# Side-chain swaps in a minibinder against a Domibacillus HTH domain-containing protein

The target is an HTH domain-containing protein from Domibacillus.

Target sequence: MSRLLSQVEYKQMISYKIYAKNHKQLQTSMKLKLLNSVAEAFGERYWRLKEGTRKAIEFMCQSGAKRGFLNAKDQHLAKRYKISDKTIRNVLKILREAGIILTVYRRAKTQNGRSTPIHLFIHHPYFLHWEELLGLSRFRLEGEVSNDTICKKNEGREEVV

Starting binder sequence: QKYEIYKFSKTLFLKVKDKKEAERIVEKVKKKFPDVKIFVHKFELDDDLYIIMWNFSKGKLSDIIESL

Modelled complex:
Amino acid sequence: MSRLLSQVEYKQMISYKIYAKNHKQLQTSMKLKLLNSVAEAFGERYWRLKEGTRKAIEFMCQSGAKRGFLNAKDQHLAKRYKISDKTIRNVLKILREAGIILTVYRRAKTQNGRSTPIHLFIHHPYFLHWEELLGLSRFRLEGEVSNDTICKKNEGREEVV
Amino acid sequence: QKYEIYKFSKTLFLKVKDKKEAERIVEKVKKKFPDVKIFVHKFELDDDLYIIMWNFSKGKLSDIIESL
């Protein structure tokens, strides 16, 4: 059962600072962390997915890395990557069942407007902030991925700047 | 020559300069670790090229990195 966000709550979410702003390699690390978690949820079949489906997933992870959430309609993603709405819904279902995302919905501006889903990435550092802002029940795992090692820039290449 | 590496329990992402460097590294890794699944991949929203090494045992991670 999804929570319906007020416009005030949504404005607070989109105005929040971008994760690791001005730290490109940390942003890349977060994107790849989210992508890795998605690929693990799909297992071996990830590499057999259609190109459009993988590109849609990559977009989800890039958006999620920036703010800890993805704000996109299924139809928009399907149209952009030339895949079916059902394919997008199936991907999102798998991510929800794997505990990677939690979906809430924006309230439509008009009575006839459609709700837009917002998918919160549970393993993103900002998830705790969204959980508190939105009054969600306790989905917080103790874990940032403390038992997975995020590659430091200096293990094979250091950031020189 | 050091590489920008992002590592996880069974997955390694290696940023590479171009396709020629990717092919050299893929050949080197496949020779020593023939059971590792390797993909050369360019993300749509990223200009960078990556080698993705997938589905290896946890014990091989440091050996793979050392071989680079």

All structures and effects described here come from computation, and none has been measured in the laboratory.

## The binder's first strand and the loop around position 45

The first mutant is I5M/F8L/L45V. Binder I5 has no stable target contact, F8 rests on target L32, K33 and N36, and L45 lies against target F59 and Q62. Computed binding goes down sharply. L8 no longer reaches target K33, and V45 loses target F59. The smaller side chains probably cover less surface, although the swaps cannot be weighed separately here.

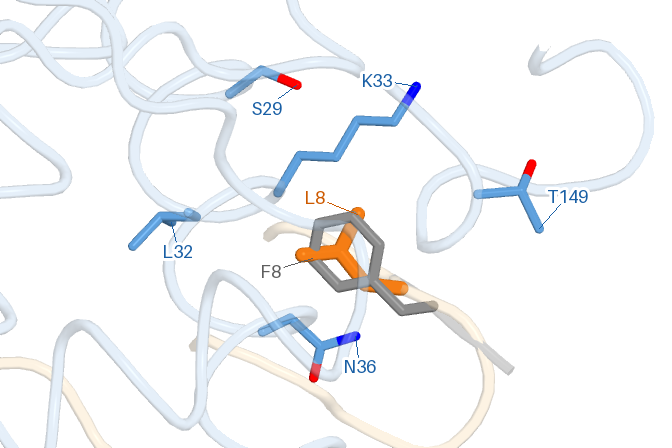
Binder swap F8L with target S29, L32, K33 and N36, showing the old side chain in gray, the new one in orange and target residues in blue. These views use one predicted model apiece and draw its polar contacts as dashes; the text follows the consensus of the predictions, so the two can differ.

K19E reverses a charge in the binder's first helix, at a residue with no lasting target contact. The mutant ranks about level with the parent sequence and is not retained. E19 also stays clear of the target, which likely explains the indifference.

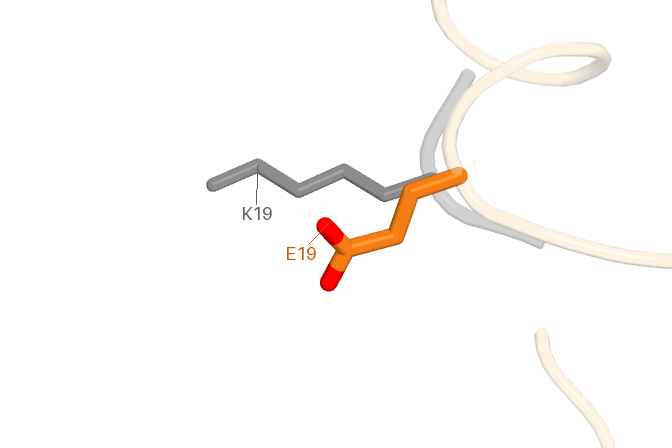
Binder swap K19E, with no target residue near enough to be drawn.

E44D shortens a binder loop residue that lies against target K55. This mutant is a poorer predicted binder. D44 keeps that contact and adds a salt bridge to K55 and a backbone hydrogen bond to target E58, while binder E4 leaves target Q25. These contacts do not readily explain the decline.

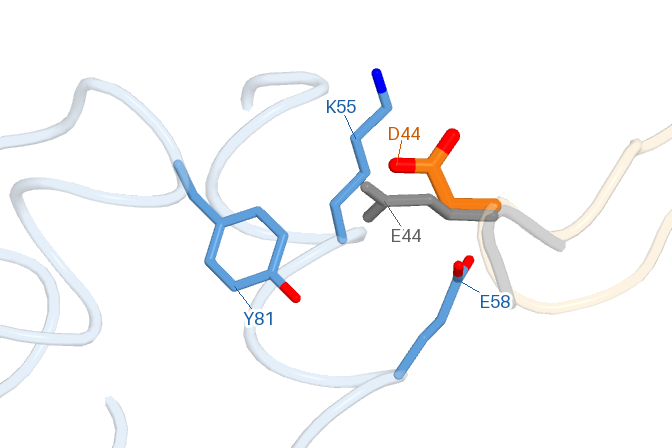
Binder swap E44D with target K55, E58 and Y81.

## Binder positions 43 and 44

In E4L/K7N/F43K, binder E4 starts out against target Q25, K7 has no regular partner, and F43 sits on target L32, L35 and E58. The mutant ranks far lower. No reliable binding arrangement emerges from the model. Putting a charge where a ring covered target leucines is a plausible cause, but the other swaps may contribute.

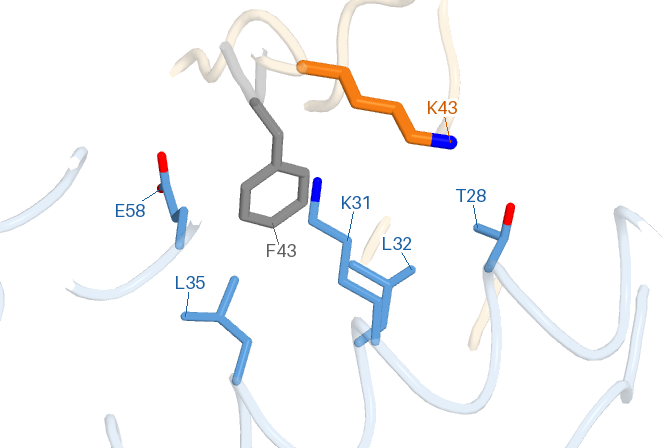
Binder swap F43K with target K31, L32, L35 and E58.

Y3I/K7E/E44Q alters two binder residues without stable contacts and neutralizes the glutamate beside target K55. The result is inferior by the score. Q44 hydrogen-bonds to the target's K55 backbone and to Y81, and binder F56 meets target E44, while binder E4 loses target Q25. Lost attraction to the lysine could matter, though aspartate kept the charge and also ranked lower.

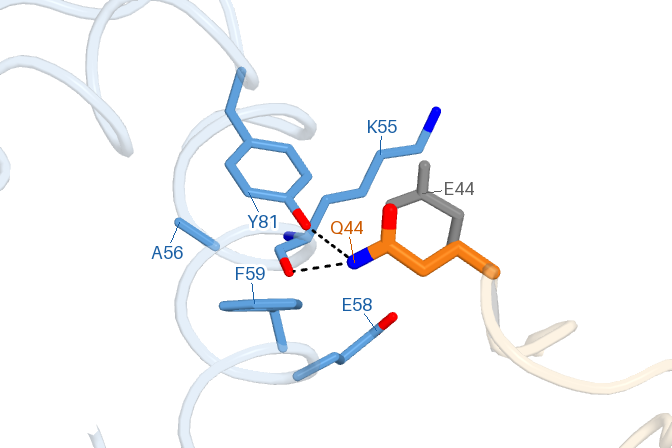
Binder swap E44Q with target K55, E58, F59 and Y81.

K7P/K20E/F43S replaces the binder ring on target L32, L35 and E58, along with two lysines that make no persistent contact. Computed binding goes down. S43 hydrogen-bonds to target K31 and E58 but leaves the leucines. Those bonds may be a poor exchange for nonpolar packing, and proline may also disturb the binder's first strand.

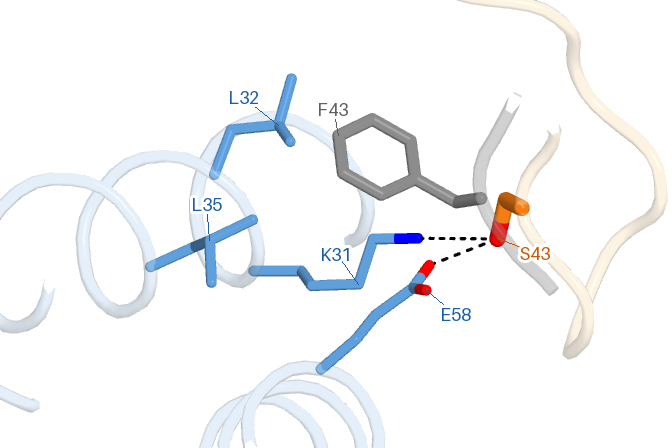
Binder swap F43S with target K31, L32, L35 and E58.

Next comes K2M/F8L/E44R. Binder K2 has no settled contact, F8 covers target L32, K33 and N36, and binder E44 adjoins target K55. The mutant is a much poorer predicted binder. The model cannot place it with confidence. Arginine might repel target K55, and F8L has now appeared in both this and an earlier steep decline, though never alone.

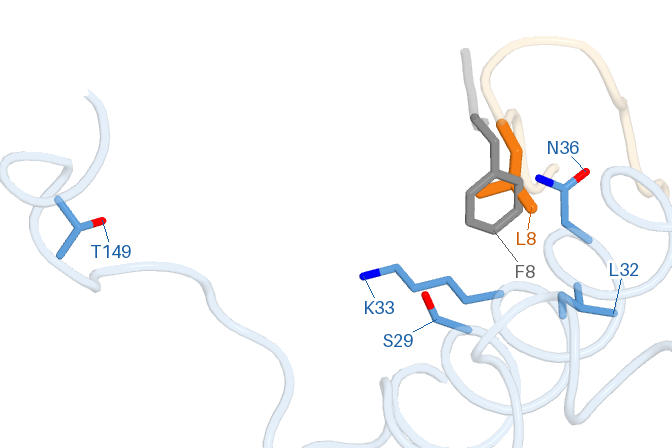
Binder swap F8L with target S29, L32, K33 and N36.

## The binder sheet near target E40, W47 and R54

K7Q/S9G/M53F involves binder S9, which only grazes target E40, and the strand residues K7 and M53, which lack stable contacts. Computed binding goes up, and this mutant becomes the parent sequence. None of the new residues holds a steady target contact, but the binder shifts: its F8 gains target S29, F13 gains target N36 and H41 gains target W47, while E4 loses its hold on target Q25. The benefit seems indirect, perhaps through the shape of the sheet or loop, and cannot be assigned to one swap.

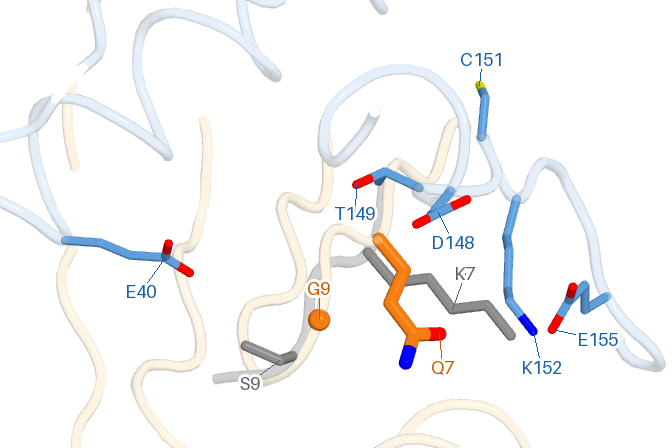
Binder swaps K7Q and S9G with target E40, T149, C151 and K152.

In K2V/W54F/L68I, binder W54 initially spans target A39, E40, G43 and W47, K2 brushes target V161, and L68 has no regular partner. The mutant ranks lower than the parent sequence. V2 meets target N154, but F54 retains only target W47, and binder H41 loses that same tryptophan as the binder moves. A smaller ring probably cannot cover the stretch of helix that the indole does.

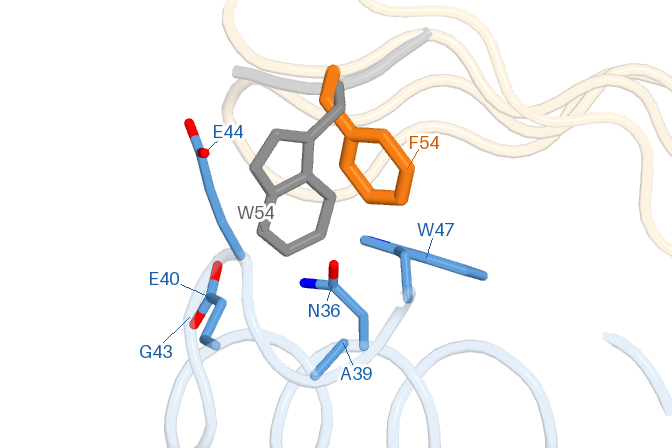
Binder swap W54F with target A39, E40, G43 and W47.

H41E acts on a third-strand binder histidine that lies against target W47 and R54 and hydrogen-bonds to target E58. The mutant is superior by the score and is adopted as the parent sequence. E41 forms a salt bridge with target R54. The binder also resettles, bringing its F13 onto target L35 and the backbone of its E44 and L45 into hydrogen bonds with target E58. Charge pairing and this new fit likely both help.

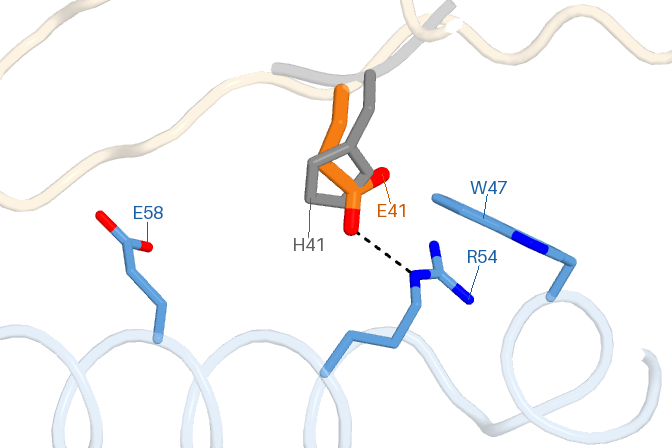
Binder swap H41E with target W47, R54 and E58.

Y3N/Y6N/W54M changes binder Y3, which has no stable contact, Y6 on target T28, S29 and L32, and W54 on target A39, E40, G43 and W47. Computed binding goes down steeply. N6 hydrogen-bonds to target S29 and still touches L32, while M54 keeps only target W47. Binder E41 gains a salt bridge to target K55, but packing is lost between binder F8, K37 and E41 and target S29, E44 and R54, respectively. Removing both large rings probably costs too much coverage.

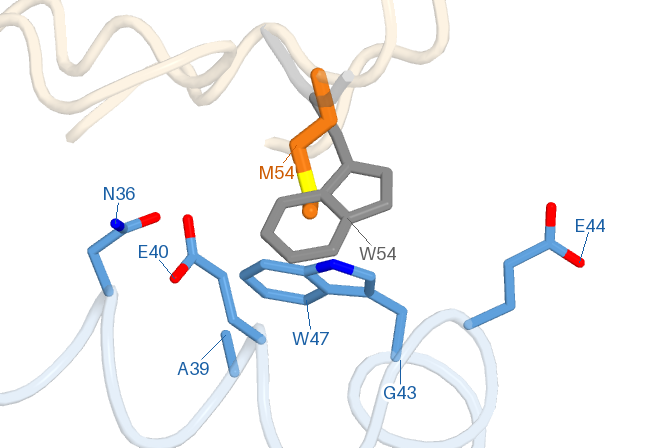
Binder swap W54M with target A39, E40, G43 and W47.

Q1D/E41W/L45V alters the binder's unengaged first residue, its salt bridge to target R54, and the leucine on target E58, F59 and Q62. This mutant is far inferior by the score. W41 touches target Y46, W47, R54 and E58 and hydrogen-bonds to the last, but cannot pair charges. V45 retains only target Q62 and loses the backbone bond to target E58. The added aromatic surface apparently does not offset these losses.

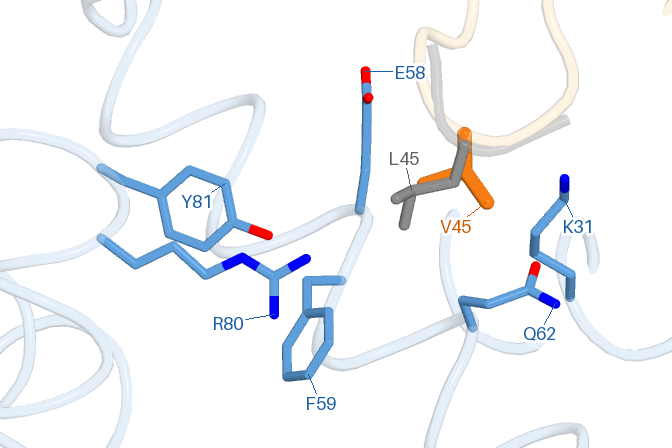
Binder swap L45V with target E58, F59 and Q62.

## The surface around target L32 and L35

Y6A/Q7P/S67E removes the binder ring on target T28, S29 and L32 and changes two residues lacking stable contacts. It yields a poorer predicted binder. A6 scarcely reaches target L32, and binder F8 loses target S29, although binder E41 gains a salt bridge to target K55. Lost ring packing is a likely cause, with the strand proline another possibility.

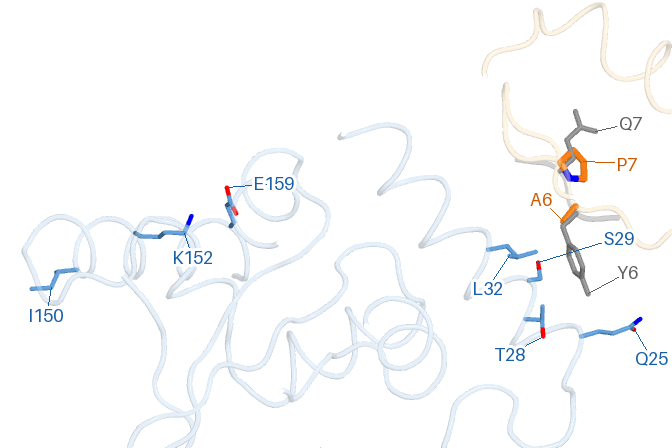
Binder swaps Y6A and Q7P with target Q25, T28, S29 and L32.

F43R/W54Y/I65D replaces binder F43 on target L32, L35 and E58, W54 on target A39, E40, G43 and W47, and I65, a helix residue without steady target contact. The mutant ranks much lower. In a shifted complex, R43 forms salt bridges with target E51 and E58 but sits near the like-charged target R54, and Y54 keeps only target W47. Binder L45 takes over target L35 from F13, and binder K37 loses its salt bridge to target E44. The new ion pairs seem unable to replace the aromatic packing, and D65 could also destabilize the binder.

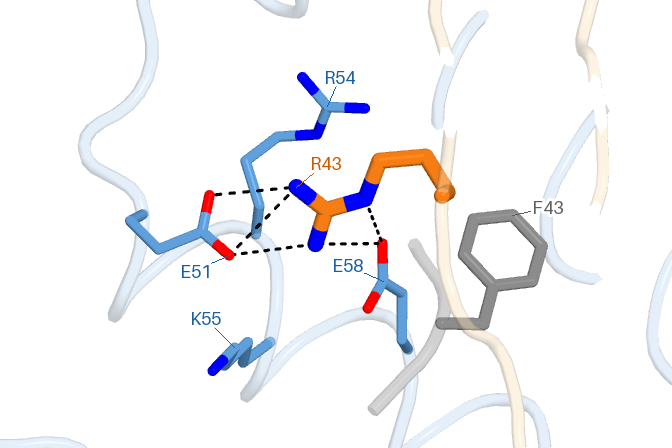
Binder swap F43R with target E51, R54, K55 and E58, the old binder being overlaid on the new pose.

F43A, on its own, trims away the binder ring on target L32, L35 and E58. Computed binding goes down. A43 only skims target K31, K55 and E58. Binder F13 loses target L35, E41 trades packing on target R54 for W47, and L45 loses its backbone bond to target E58, while binder E44 reaches target Y81. This isolated swap suggests that F43 both covers the leucines and positions its neighbours.

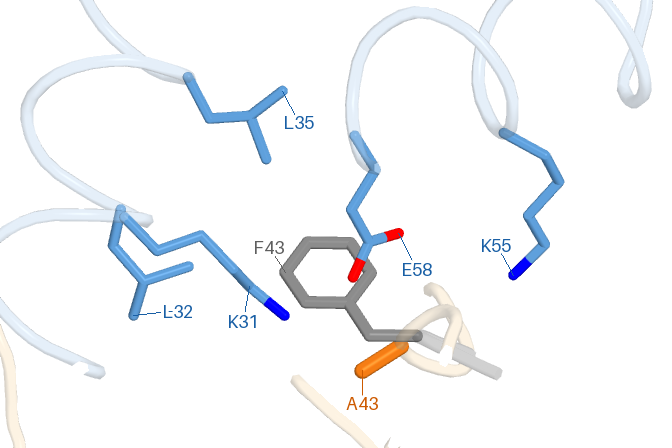
Binder swap F43A with target K31, L32, L35, K55 and E58.

F43L/E44N/I65K changes the same ring, the unengaged binder I65, and binder E44, which lies against target K55, near E51, with its backbone bonded to target E58. The mutant is a far poorer predicted binder. It docks differently, with L43 on target P125 and H129, N44 at target K17 and Y126, and K65 just reaching target C151. Together, the swaps appear to undermine the original fit.

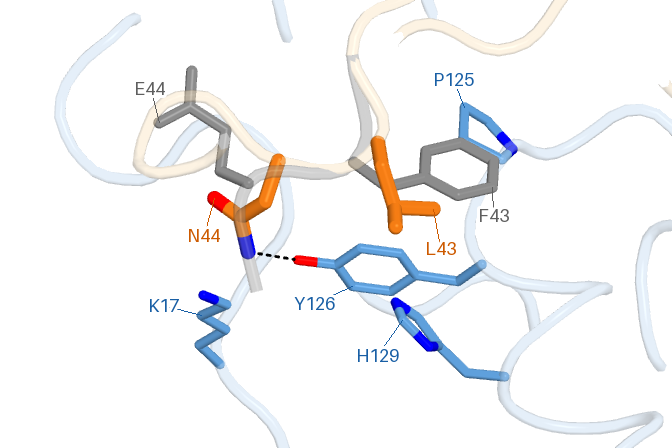
Binder swaps F43L and E44N with target K17, P125, Y126 and H129, the old binder being overlaid on the new pose.

## The binder's N-terminal segment

E4W/K58W/I65Y puts aromatic residues at binder E4, now in marginal contact with target Q25, and at K58 and I65, which have no stable contacts from the binder's second helix. The mutant ranks lower. W4 settles against target Q25, while W58 and Y65 find no lasting partner. The contacts leave this decline unexplained.

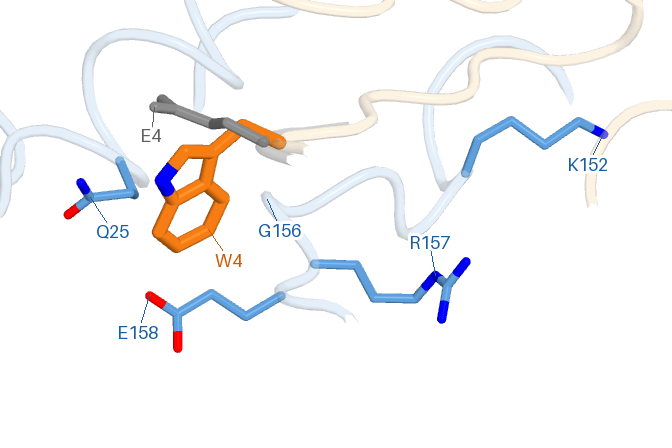
Binder swap E4W with target Q25, K152 and R157.

I5M is now tested alone, at a binder strand position without steady target contact. Computed binding is essentially unchanged, and the parent sequence stays. M5 likewise engages nothing. This suggests that the large decline of I5M/F8L/L45V came mainly from the other swaps, although the background differs.

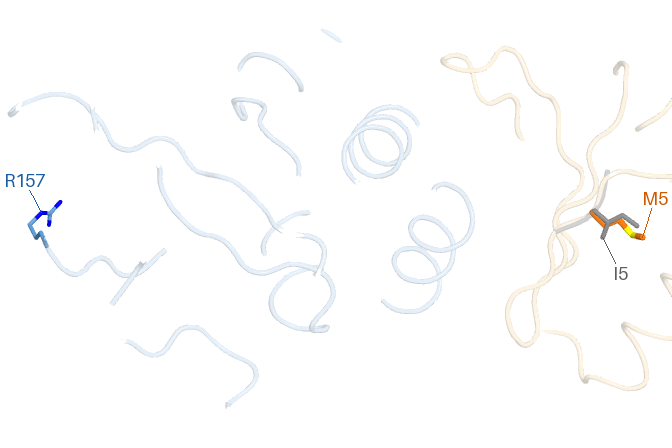
Binder swap I5M with target R157.

Y6G removes the binder side chain lying on target T28, S29 and L32. The mutant is inferior by the score. G6 holds no target contact, though binder F8 gains a backbone hydrogen bond to target N36. As with asparagine and alanine here, lost ring packing is a likely cost, and glycine may also loosen the strand.

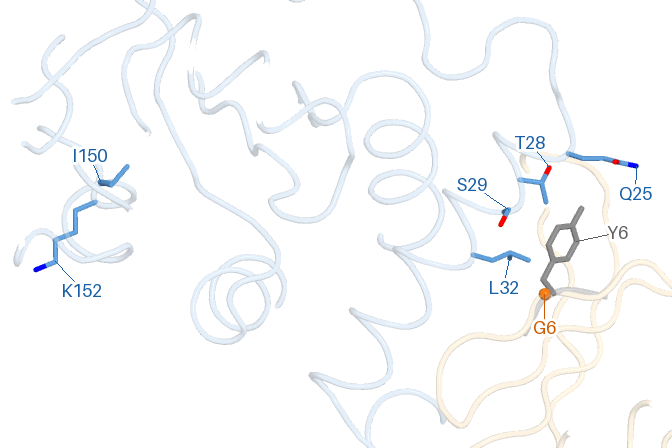
Binder swap Y6G with target T28, S29 and L32.

## The resulting interface

The best design carries K7Q/S9G/H41E/M53F. It ranks far higher than the starting binder, and its interface is predicted with confidence.

Final binder sequence: QKYEIYQFGKTLFLKVKDKKEAERIVEKVKKKFPDVKIFVEKFELDDDLYIIFWNFSKGKLSDIIESL

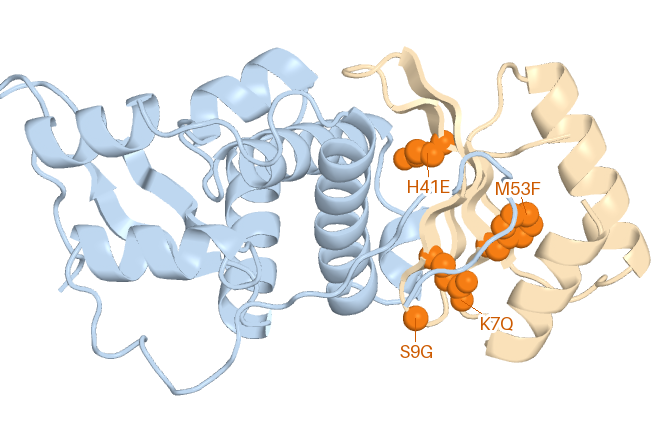
The whole final complex, with the target in pale blue, the binder in pale orange and the side chains that differ from the start as orange spheres.

The predictions favor a binder sheet that lays large aromatic side chains across the target's helices. Binder Y6, F8, F13, F43 and Y50 gather around target L32, with F13 and F43 also covering L35. Single swaps support keeping Y6 and F43, whereas the case for F8 rests on combined mutants. Binder F39, I52 and W54 meet target W47, and only tryptophan among the residues tried at 54 also covers target A39, E40 and G43. Leucine at binder position 45 reaches target F59, which valine misses. The evidence at both 45 and 54 comes from combined swaps.

Among polar residues, the predictions favor glutamate at binder position 41, facing target R54, and the original glutamate at binder position 44, beside target K55. The model also has binder T11 hydrogen-bonded to target N36, the backbone of binder residues 44 and 45 bonded to target E58, and salt bridges from binder K37 to target E44 and binder D46 to target K31. T11, K37 and D46 were not varied. Q7, G9 and F53 are favored as a set, probably for their effect on how the binder sits.

The predictions argue against shrinking the interface rings, placing charged or small polar residues at binder position 43, and adding bulky groups where they find no partner. Extra hydrogen bonds or salt bridges do not by themselves improve computed binding, particularly when nonpolar packing is given up to make them.